Client: The residue that catches my eye is a lysine on one of the target's strands, which takes part in backbone hydrogen bonds with two neighbouring binder positions. The target is a bacterial ABM domain-containing protein, and the design is a helical minibinder of 69 residues.

Target: MVIVYVKHFLNSEGLKYFNDAWFPDAVYKEISRQPGFIAATKSIDEKNGCGHVTVKFQDEETLTAWIKKPEHDVVDLLDPYRTQAYWKAARTSDEKIDQNSTALTWKQIEAKTPPASSCTYGT

Starting design: SYMRENIKEAKEIVKNYPGLKKDAEKALDEIEKADDKQEQKRIMDKFMEKRKGSENKEPVFFLMILLFF

Backbone model:
């Protein structure tokens, strides 16, 4: 199982777009159809200007296949709203994936992801 | 877009993997020169395929996430 966390840094308009349209319509409609898709969740942190996404896929091969598709490029639709580069972390085991990256480890993601609403888009 | 920043970060990461560094830096330079996202993905896919049987599979996958996810 592969789990990816993304922290998007967005202005107020971007947070509204992220939460109301981008994630539910632009992302979910395509990602939920992908081979190997398991689940995805979102949350927002208006105080800190962040949108959080967690995605679960069966394995690295199915996740890689999704990333290669043009449909994945909907992530670029957030670009006009970004206040800084977004953070990414991935986990494929209980061990840390890369401690020398600027990306967060899985434990850092878990500590920084607020207990959001239980709105989960997945099987 | 933030691709140039992500490439800079990727180059720092690969310094920690000497057996990967040369091939990874070549691929990253090619990605930086490309101005089309799909061409950049093709370059990355070719690099990942070349490294598929190597011991550095995890850092290669992480570079894919960093650059394109």
């Amino acid at each position: 199982m592969v789990i990816v966390y993304v922290k998007h840094f967005l202005n107020s308009e971007g947070l509204k777009y992220f939460n109301d349209a981008w994630f539910p319509d632009a992302v979910y409609k395509e990602i939920s159809r992908q081979p190997g898709f398991i689940a995805a969740t979102k949350s927002i942190d208006e105080k800190n200007g962040c949108g959080h996404v967690t995605v679960k896929f069966q394995d690295e091969e199915t996740l890689t296949a999704w990333i290669k598709k043009p449909e994945h490029d909907v992530v670029d639709l957030l670009d006009p709203y970004r206040t800084q580069a977004y953070w990414k972390a991935a986990r494929t085991s209980d061990e840390k994936i890369d401690q020398n990256s600027t990306a967060l480890t899985w434990k850092q993601i878990e500590a920084k992801t607020p207990p959001a609403s239980s709105c989960t888009y997945g099987t | 877009s933030y691709m140039r920043e992500n490439i800079k970060e990727a180059k720092e990461i690969v310094k920690n993997y000497p057996g990967l560094k040369k091939d990874a830096e070549k691929a990253l330079d090619e990605i930086e020169k490309a101005d089309d996202k799909q061409e950049q993905k093709r370059i990355m896919d070719k690099f990942m395929e070349k490294r598929k049987g190597s011991e550095n599979k995890e850092p290669v996958f992480f570079l894919m996430i960093l650059l394109f996810f």

Consultant: That is target K88. Nearby, the binder's fourth helix and tail cover a hydrophobic patch around target V4, L63 and I67, while its third helix meets the target's charged K68, D73 and D76. Every structure and binding outcome here is computed by a model, not measured.

Client: What does the binder edit K41→R do?

Consultant: It underperforms in silico, so the start remains the working design. K41, in helix 3, forms a salt bridge with target D73, rests against K68 and hydrogen-bonds to the backbone of I67 and K69. Arginine keeps all but the K69 bond, suggesting that its broader tip fits less neatly.

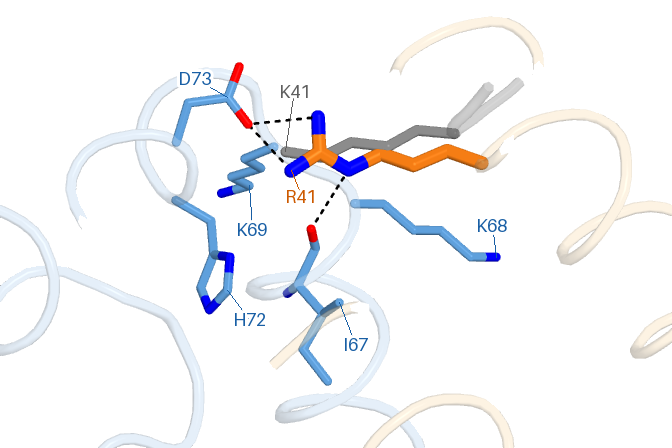
Binder K41→R, with the old side chain gray, the new one orange, and target I67, K68, K69 and D73 blue. The close-ups each come from a single predicted structure, whose polar contacts are dashed; the text follows the consensus of the predictions, so the two can differ.

Client: And I65→M, in helix 4?

Consultant: That mutant comes out behind in the prediction. Isoleucine lies against target V4, L63, K88 and A90; methionine trades the K88 and A90 packing for W106. The binder shifts, and its F69 loses target V55. A compact, branched side chain probably seats this helix better.

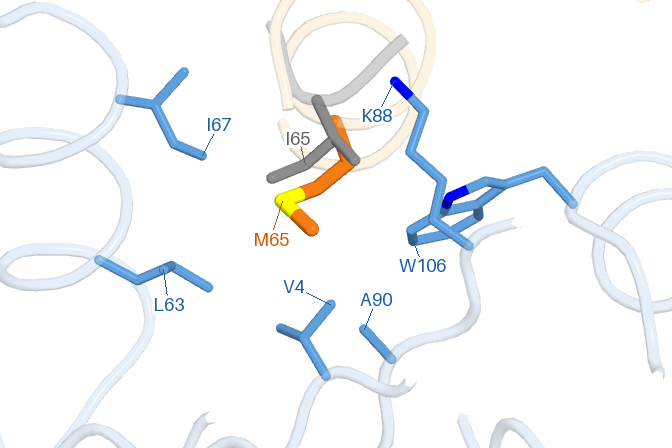
Binder I65→M among target V4, L63, K88, A90 and W106.

Client: How about F61→L, a turn earlier?

Consultant: The modelled interface improves, and L61 enters the working design. Leucine keeps the ring's contacts with target V2 and E60 and gives up L63, while binder F62 gains target A89. Less bulk here may let the neighbouring ring settle onto the strand.

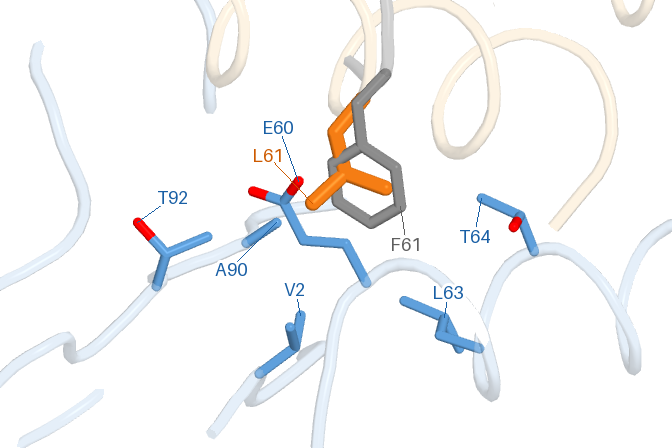
Binder F61→L beside target V2, E60 and L63.

Client: What if G53→N comes with L61→F?

Consultant: The pair is predicted to destabilize the complex. Loop position 53 has no lasting target contact with either residue. Phenylalanine recovers target L63, and binder I65 gains A90, but F62 loses A89. That fits the previous comparison, though the loop edit may contribute.

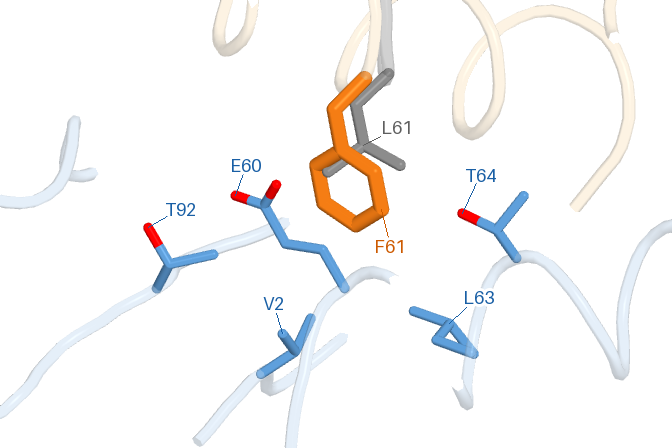
Binder L61→F near target V2, E60 and L63.

Client: How do F62→Q and L66→P fare together?

Consultant: This mutant is far less likely to bind, by the model, which cannot place it reliably. In the working design, F62 covers target K88, A89 and A90, and binder L66 makes a backbone hydrogen bond to K88. Glutamine removes the ring and proline may distort helix 4; either could be responsible.

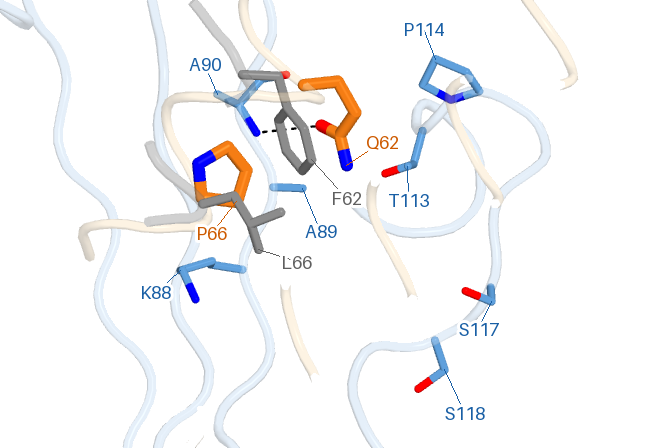
Binder F62→Q and L66→P with target K88, A89 and A90.

Client: What about E5→Q plus I65→L?

Consultant: They come out far behind in the prediction. In helix 1, position 5 loses a glancing contact with target A85. Leucine at 65 keeps target V4 and the backbone bond to K88 but loses L63, and binder Y2, L61 and F62 give up target Q84, V2 and A89 respectively, although F62 gains target C119. Isoleucine's shape may matter, but the edits are not separated.

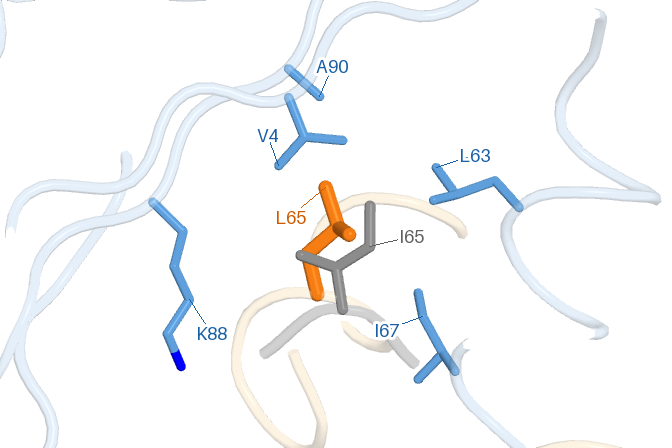
Binder I65→L facing target V4, L63 and K88.

Client: And Y2→Q with E58→L?

Consultant: The modelled interface deteriorates sharply. Y2, near the binder's N-terminus, lies along the target loop at R82, Q84 and A85; glutamine reaches only Y86, and the binder moves. In helix 4, leucine replaces E58's hydrogen bond to target T92 with packing. Losing the broad ring is a plausible cost.

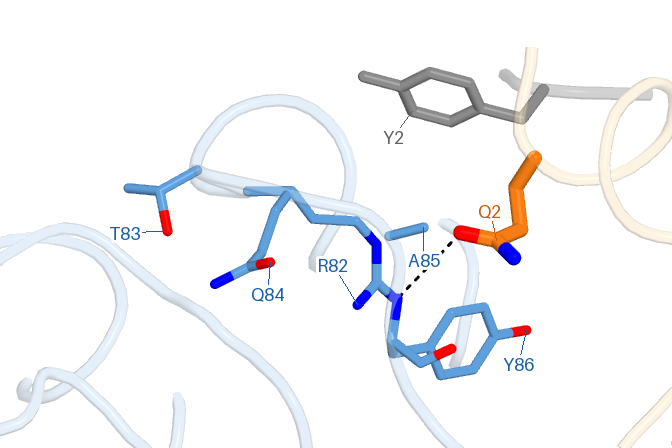
Binder Y2→Q alongside target R82, Q84, A85 and Y86.

Client: Suppose S1→A accompanies L61→F.

Consultant: That combination underperforms in silico. Alanine sits against target D79, which serine only grazes. Phenylalanine again picks up target L63 while binder F62 loses A89, so the same trade appears whichever edit accompanies it.

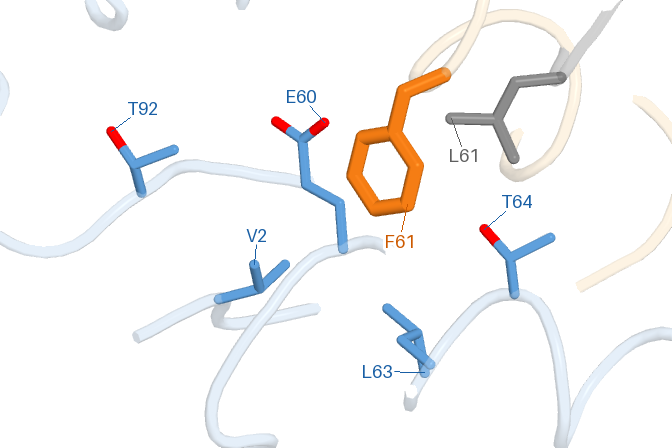
Binder L61→F with target V2, E60, L63 and T64.

Client: What does S1→R do alone?

Consultant: It is predicted to destabilize the complex greatly. Arginine, like serine, only brushes target D79, so no salt bridge appears. Elsewhere, binder F62 loses target A89 and A90. The local contacts do not explain so large an effect.

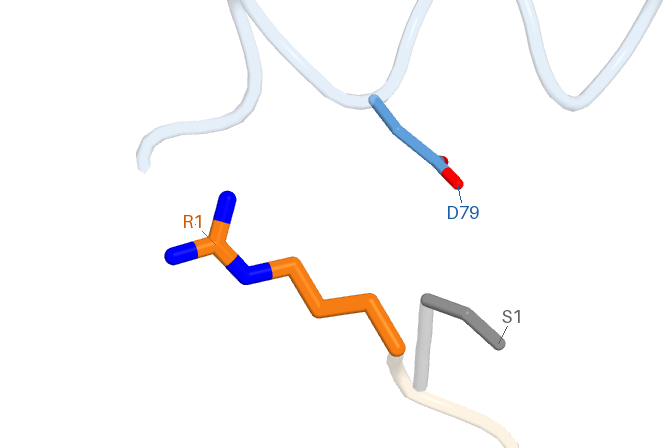
Binder S1→R near target D79.

Client: How does E9→Q with F62→M turn out?

Consultant: The prediction puts it behind the working design. Glutamine gives helix 1 a new contact with target S117, but methionine holds none of F62's contacts with K88, A89 and A90. Hydrophobicity alone seems insufficient at 62, where a flat ring may cover the strand better.

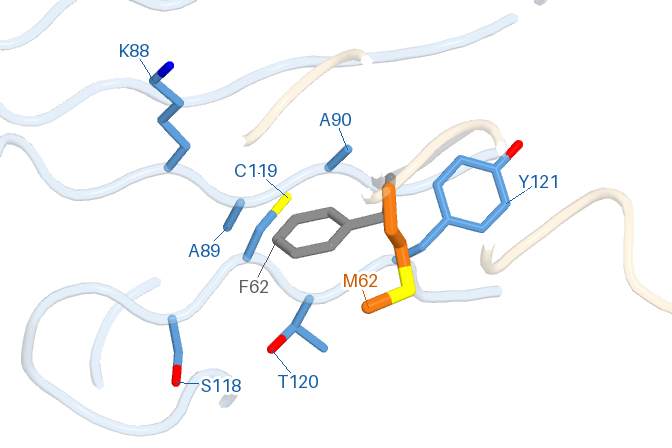
Binder F62→M beside target K88, A89, A90 and C119.

Client: And K37→Y, in helix 3?

Consultant: By the model, binding becomes far less likely. Lysine forms a salt bridge with target D76, which uncharged tyrosine cannot reproduce, and no trustworthy arrangement of the complex emerges. Since this is a lone edit, it suggests that the charge pair helps anchor the binder.

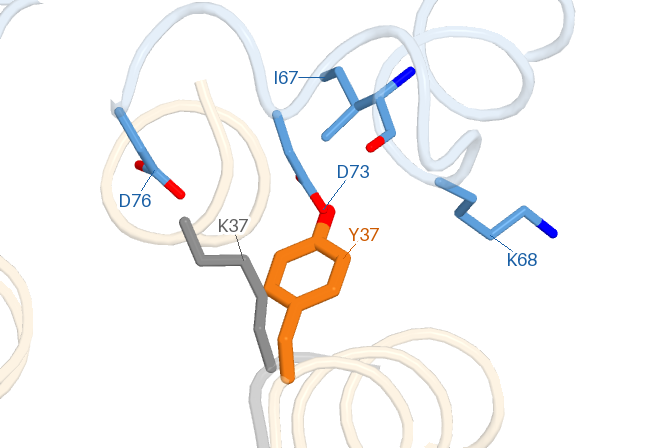
Binder K37→Y, laid onto the earlier design's pose, with target D73 and D76.

Client: What about N6→D together with K37→A?

Consultant: This mutant underperforms badly in silico, and its placement is also uncertain. Alanine cannot pair with target D76 either, which points to lost charge more than to tyrosine's bulk. However, binder N6 lightly touches target K88, and aspartate there could have its own effect.

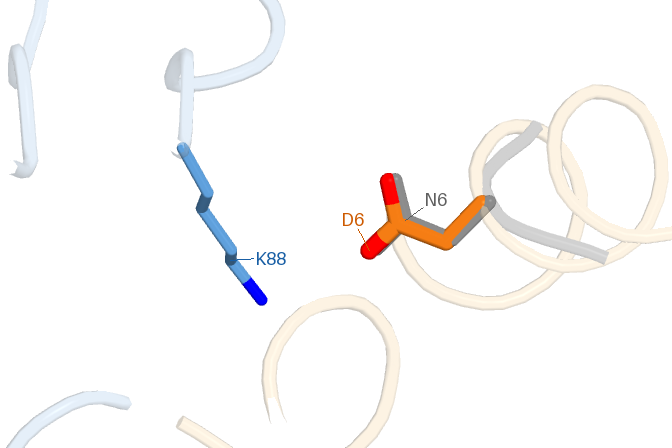
Binder N6→D, superimposed on the earlier design's pose, near target K88.

Client: What happens with L61→V?

Consultant: The modelled interface deteriorates. Valine keeps target E60 but no longer reaches V2, and its branching near the backbone generally suits helices less well. With phenylalanine also behind, leucine looks like a useful intermediate size.

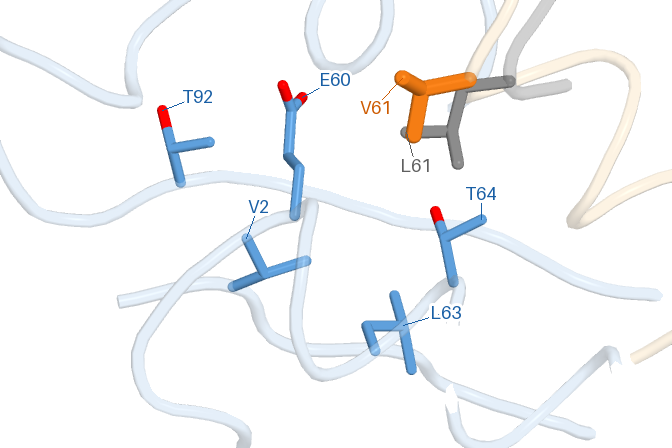
Binder L61→V next to target V2 and E60.

Client: And K37→Y combined with L61→M?

Consultant: They land far behind in the prediction, with no dependable binding geometry. Replacing the lysine that pairs with target D76 does that even on its own, so we learn little about whether methionine can take over leucine's contacts with V2 and E60.

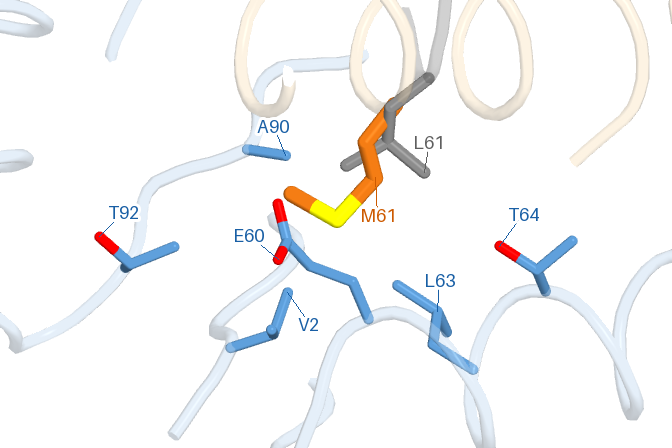
Binder L61→M among target V2, E60, L63 and T64.

Client: How does Y2→S with L66→I compare?

Consultant: It underperforms in silico by a wide margin. Serine keeps none of tyrosine's contacts with target R82, Q84 and A85. In helix 4, position 66 retains its backbone bond to target K88, while binder F62 loses target A89. Both replacements of Y2 give up that stretch of loop and fall far behind, which suggests that the ring matters, although each comes with a second edit.

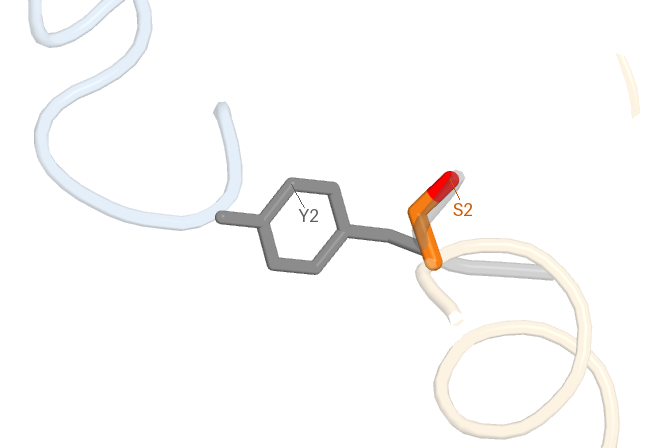
Binder Y2→S, with the old binder laid onto the new pose and no target residue near enough to be drawn.

Client: What do M48→Y and R51→Y do in helix 3?

Consultant: Together they outperform the working design in silico, and both are carried forward. Y48 rests on target T64 as methionine does, while position 51 has no steady partner before or after. Binder M64 trades target K68 for T64, binder F69 gains a backbone bond to target K88, and binder L61 loses target V2. The rings may adjust how the helices sit, but neither earns separate credit.

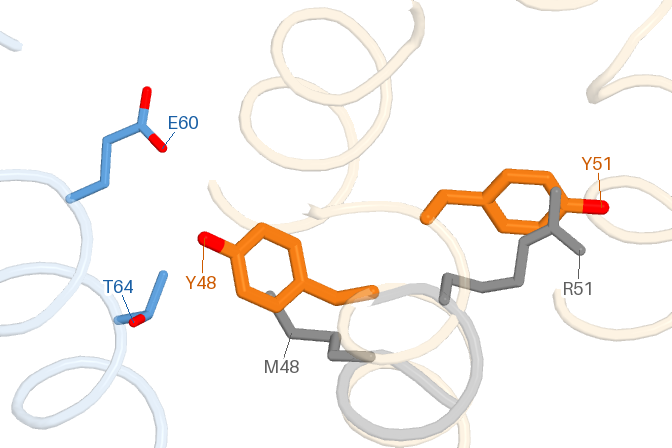
Binder M48→Y and R51→Y with target E60 and T64.

Client: What about E58→L on its own?

Consultant: It comes out about level in the prediction, so the working design keeps E58. In this background the glutamate has no lasting target contact, whereas leucine lies against target E95 and I97. Binder K41 gains a bond to the backbone of target K69, and binder F69 picks up target H72 but loses its bond to K88. The gains and losses may cancel. This also hints that Y2→Q is the costly edit in the earlier pairing, though the backgrounds differ.

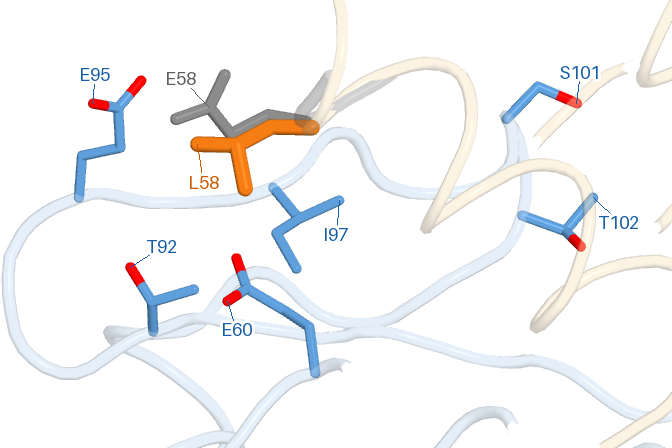
Binder E58→L near target T92, E95 and I97.

Client: And N6→Q with P59→L?

Consultant: That pair is predicted to stabilize the complex, and both edits join the working design. In helix 1, asparagine only skims target Y86, while the longer glutamine rests against it. Position 59 has no persistent target contact either way, but replacing proline may make helix 4 more regular. Binder M64 loses target T64. Extra reach, a steadier helix or both could explain the gain.

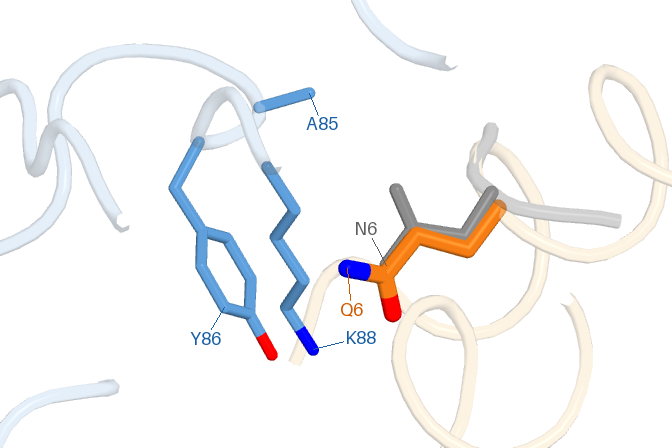
Binder N6→Q beside target A85, Y86 and K88.

Client: Which design is best overall?

Consultant: The one carrying N6→Q, M48→Y, R51→Y, P59→L and F61→L. It comes out far ahead of the start in the prediction, and the model is confident of its interface, though whether it really binds is unknown.

Final design: SYMREQIKEAKEIVKNYPGLKKDAEKALDEIEKADDKQEQKRIMDKFYEKYKGSENKELVLFLMILLFF

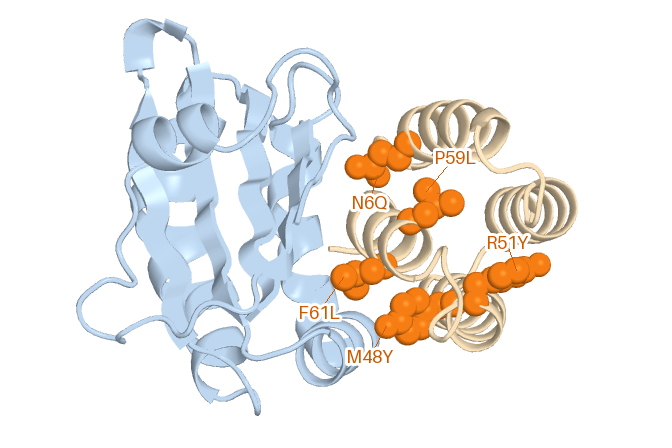
The whole final complex, with the target pale blue, the binder pale orange and the side chains that differ from the start as orange spheres.

Client: So what does this target want from a binder?

Consultant: The predictions favor closely fitted hydrophobic side chains from helix 4 and the tail. That means isoleucine at binder position 65 against target V4 and L63, an aromatic ring at 62 over target K88 and A89, and a medium-sized leucine at 61 beside target E60. Binder F69 covers target V4, V6, V55, L63 and I67, although no edit tests it, and positions 65 and 66 keep their backbone bonds to target K88.

Around that patch, the predictions favor lysines at binder positions 37 and 41, paired with target D76 and D73, and a tyrosine at 2 along target R82, Q84 and A85. Tyrosines at 48 and 51 are favored as a pair, as is glutamine at 6 with leucine at 59.

They disfavor removing the charge at 37, placing arginine at 1 or 41, using phenylalanine or valine at 61, and putting methionine at 65. Mutants that lose the ring at 2 or 62, or carry leucine at 65 or proline at 66, also fall behind, though always with another edit present. In these predictions, a new contact at the rim does not make up for disturbing the central fit.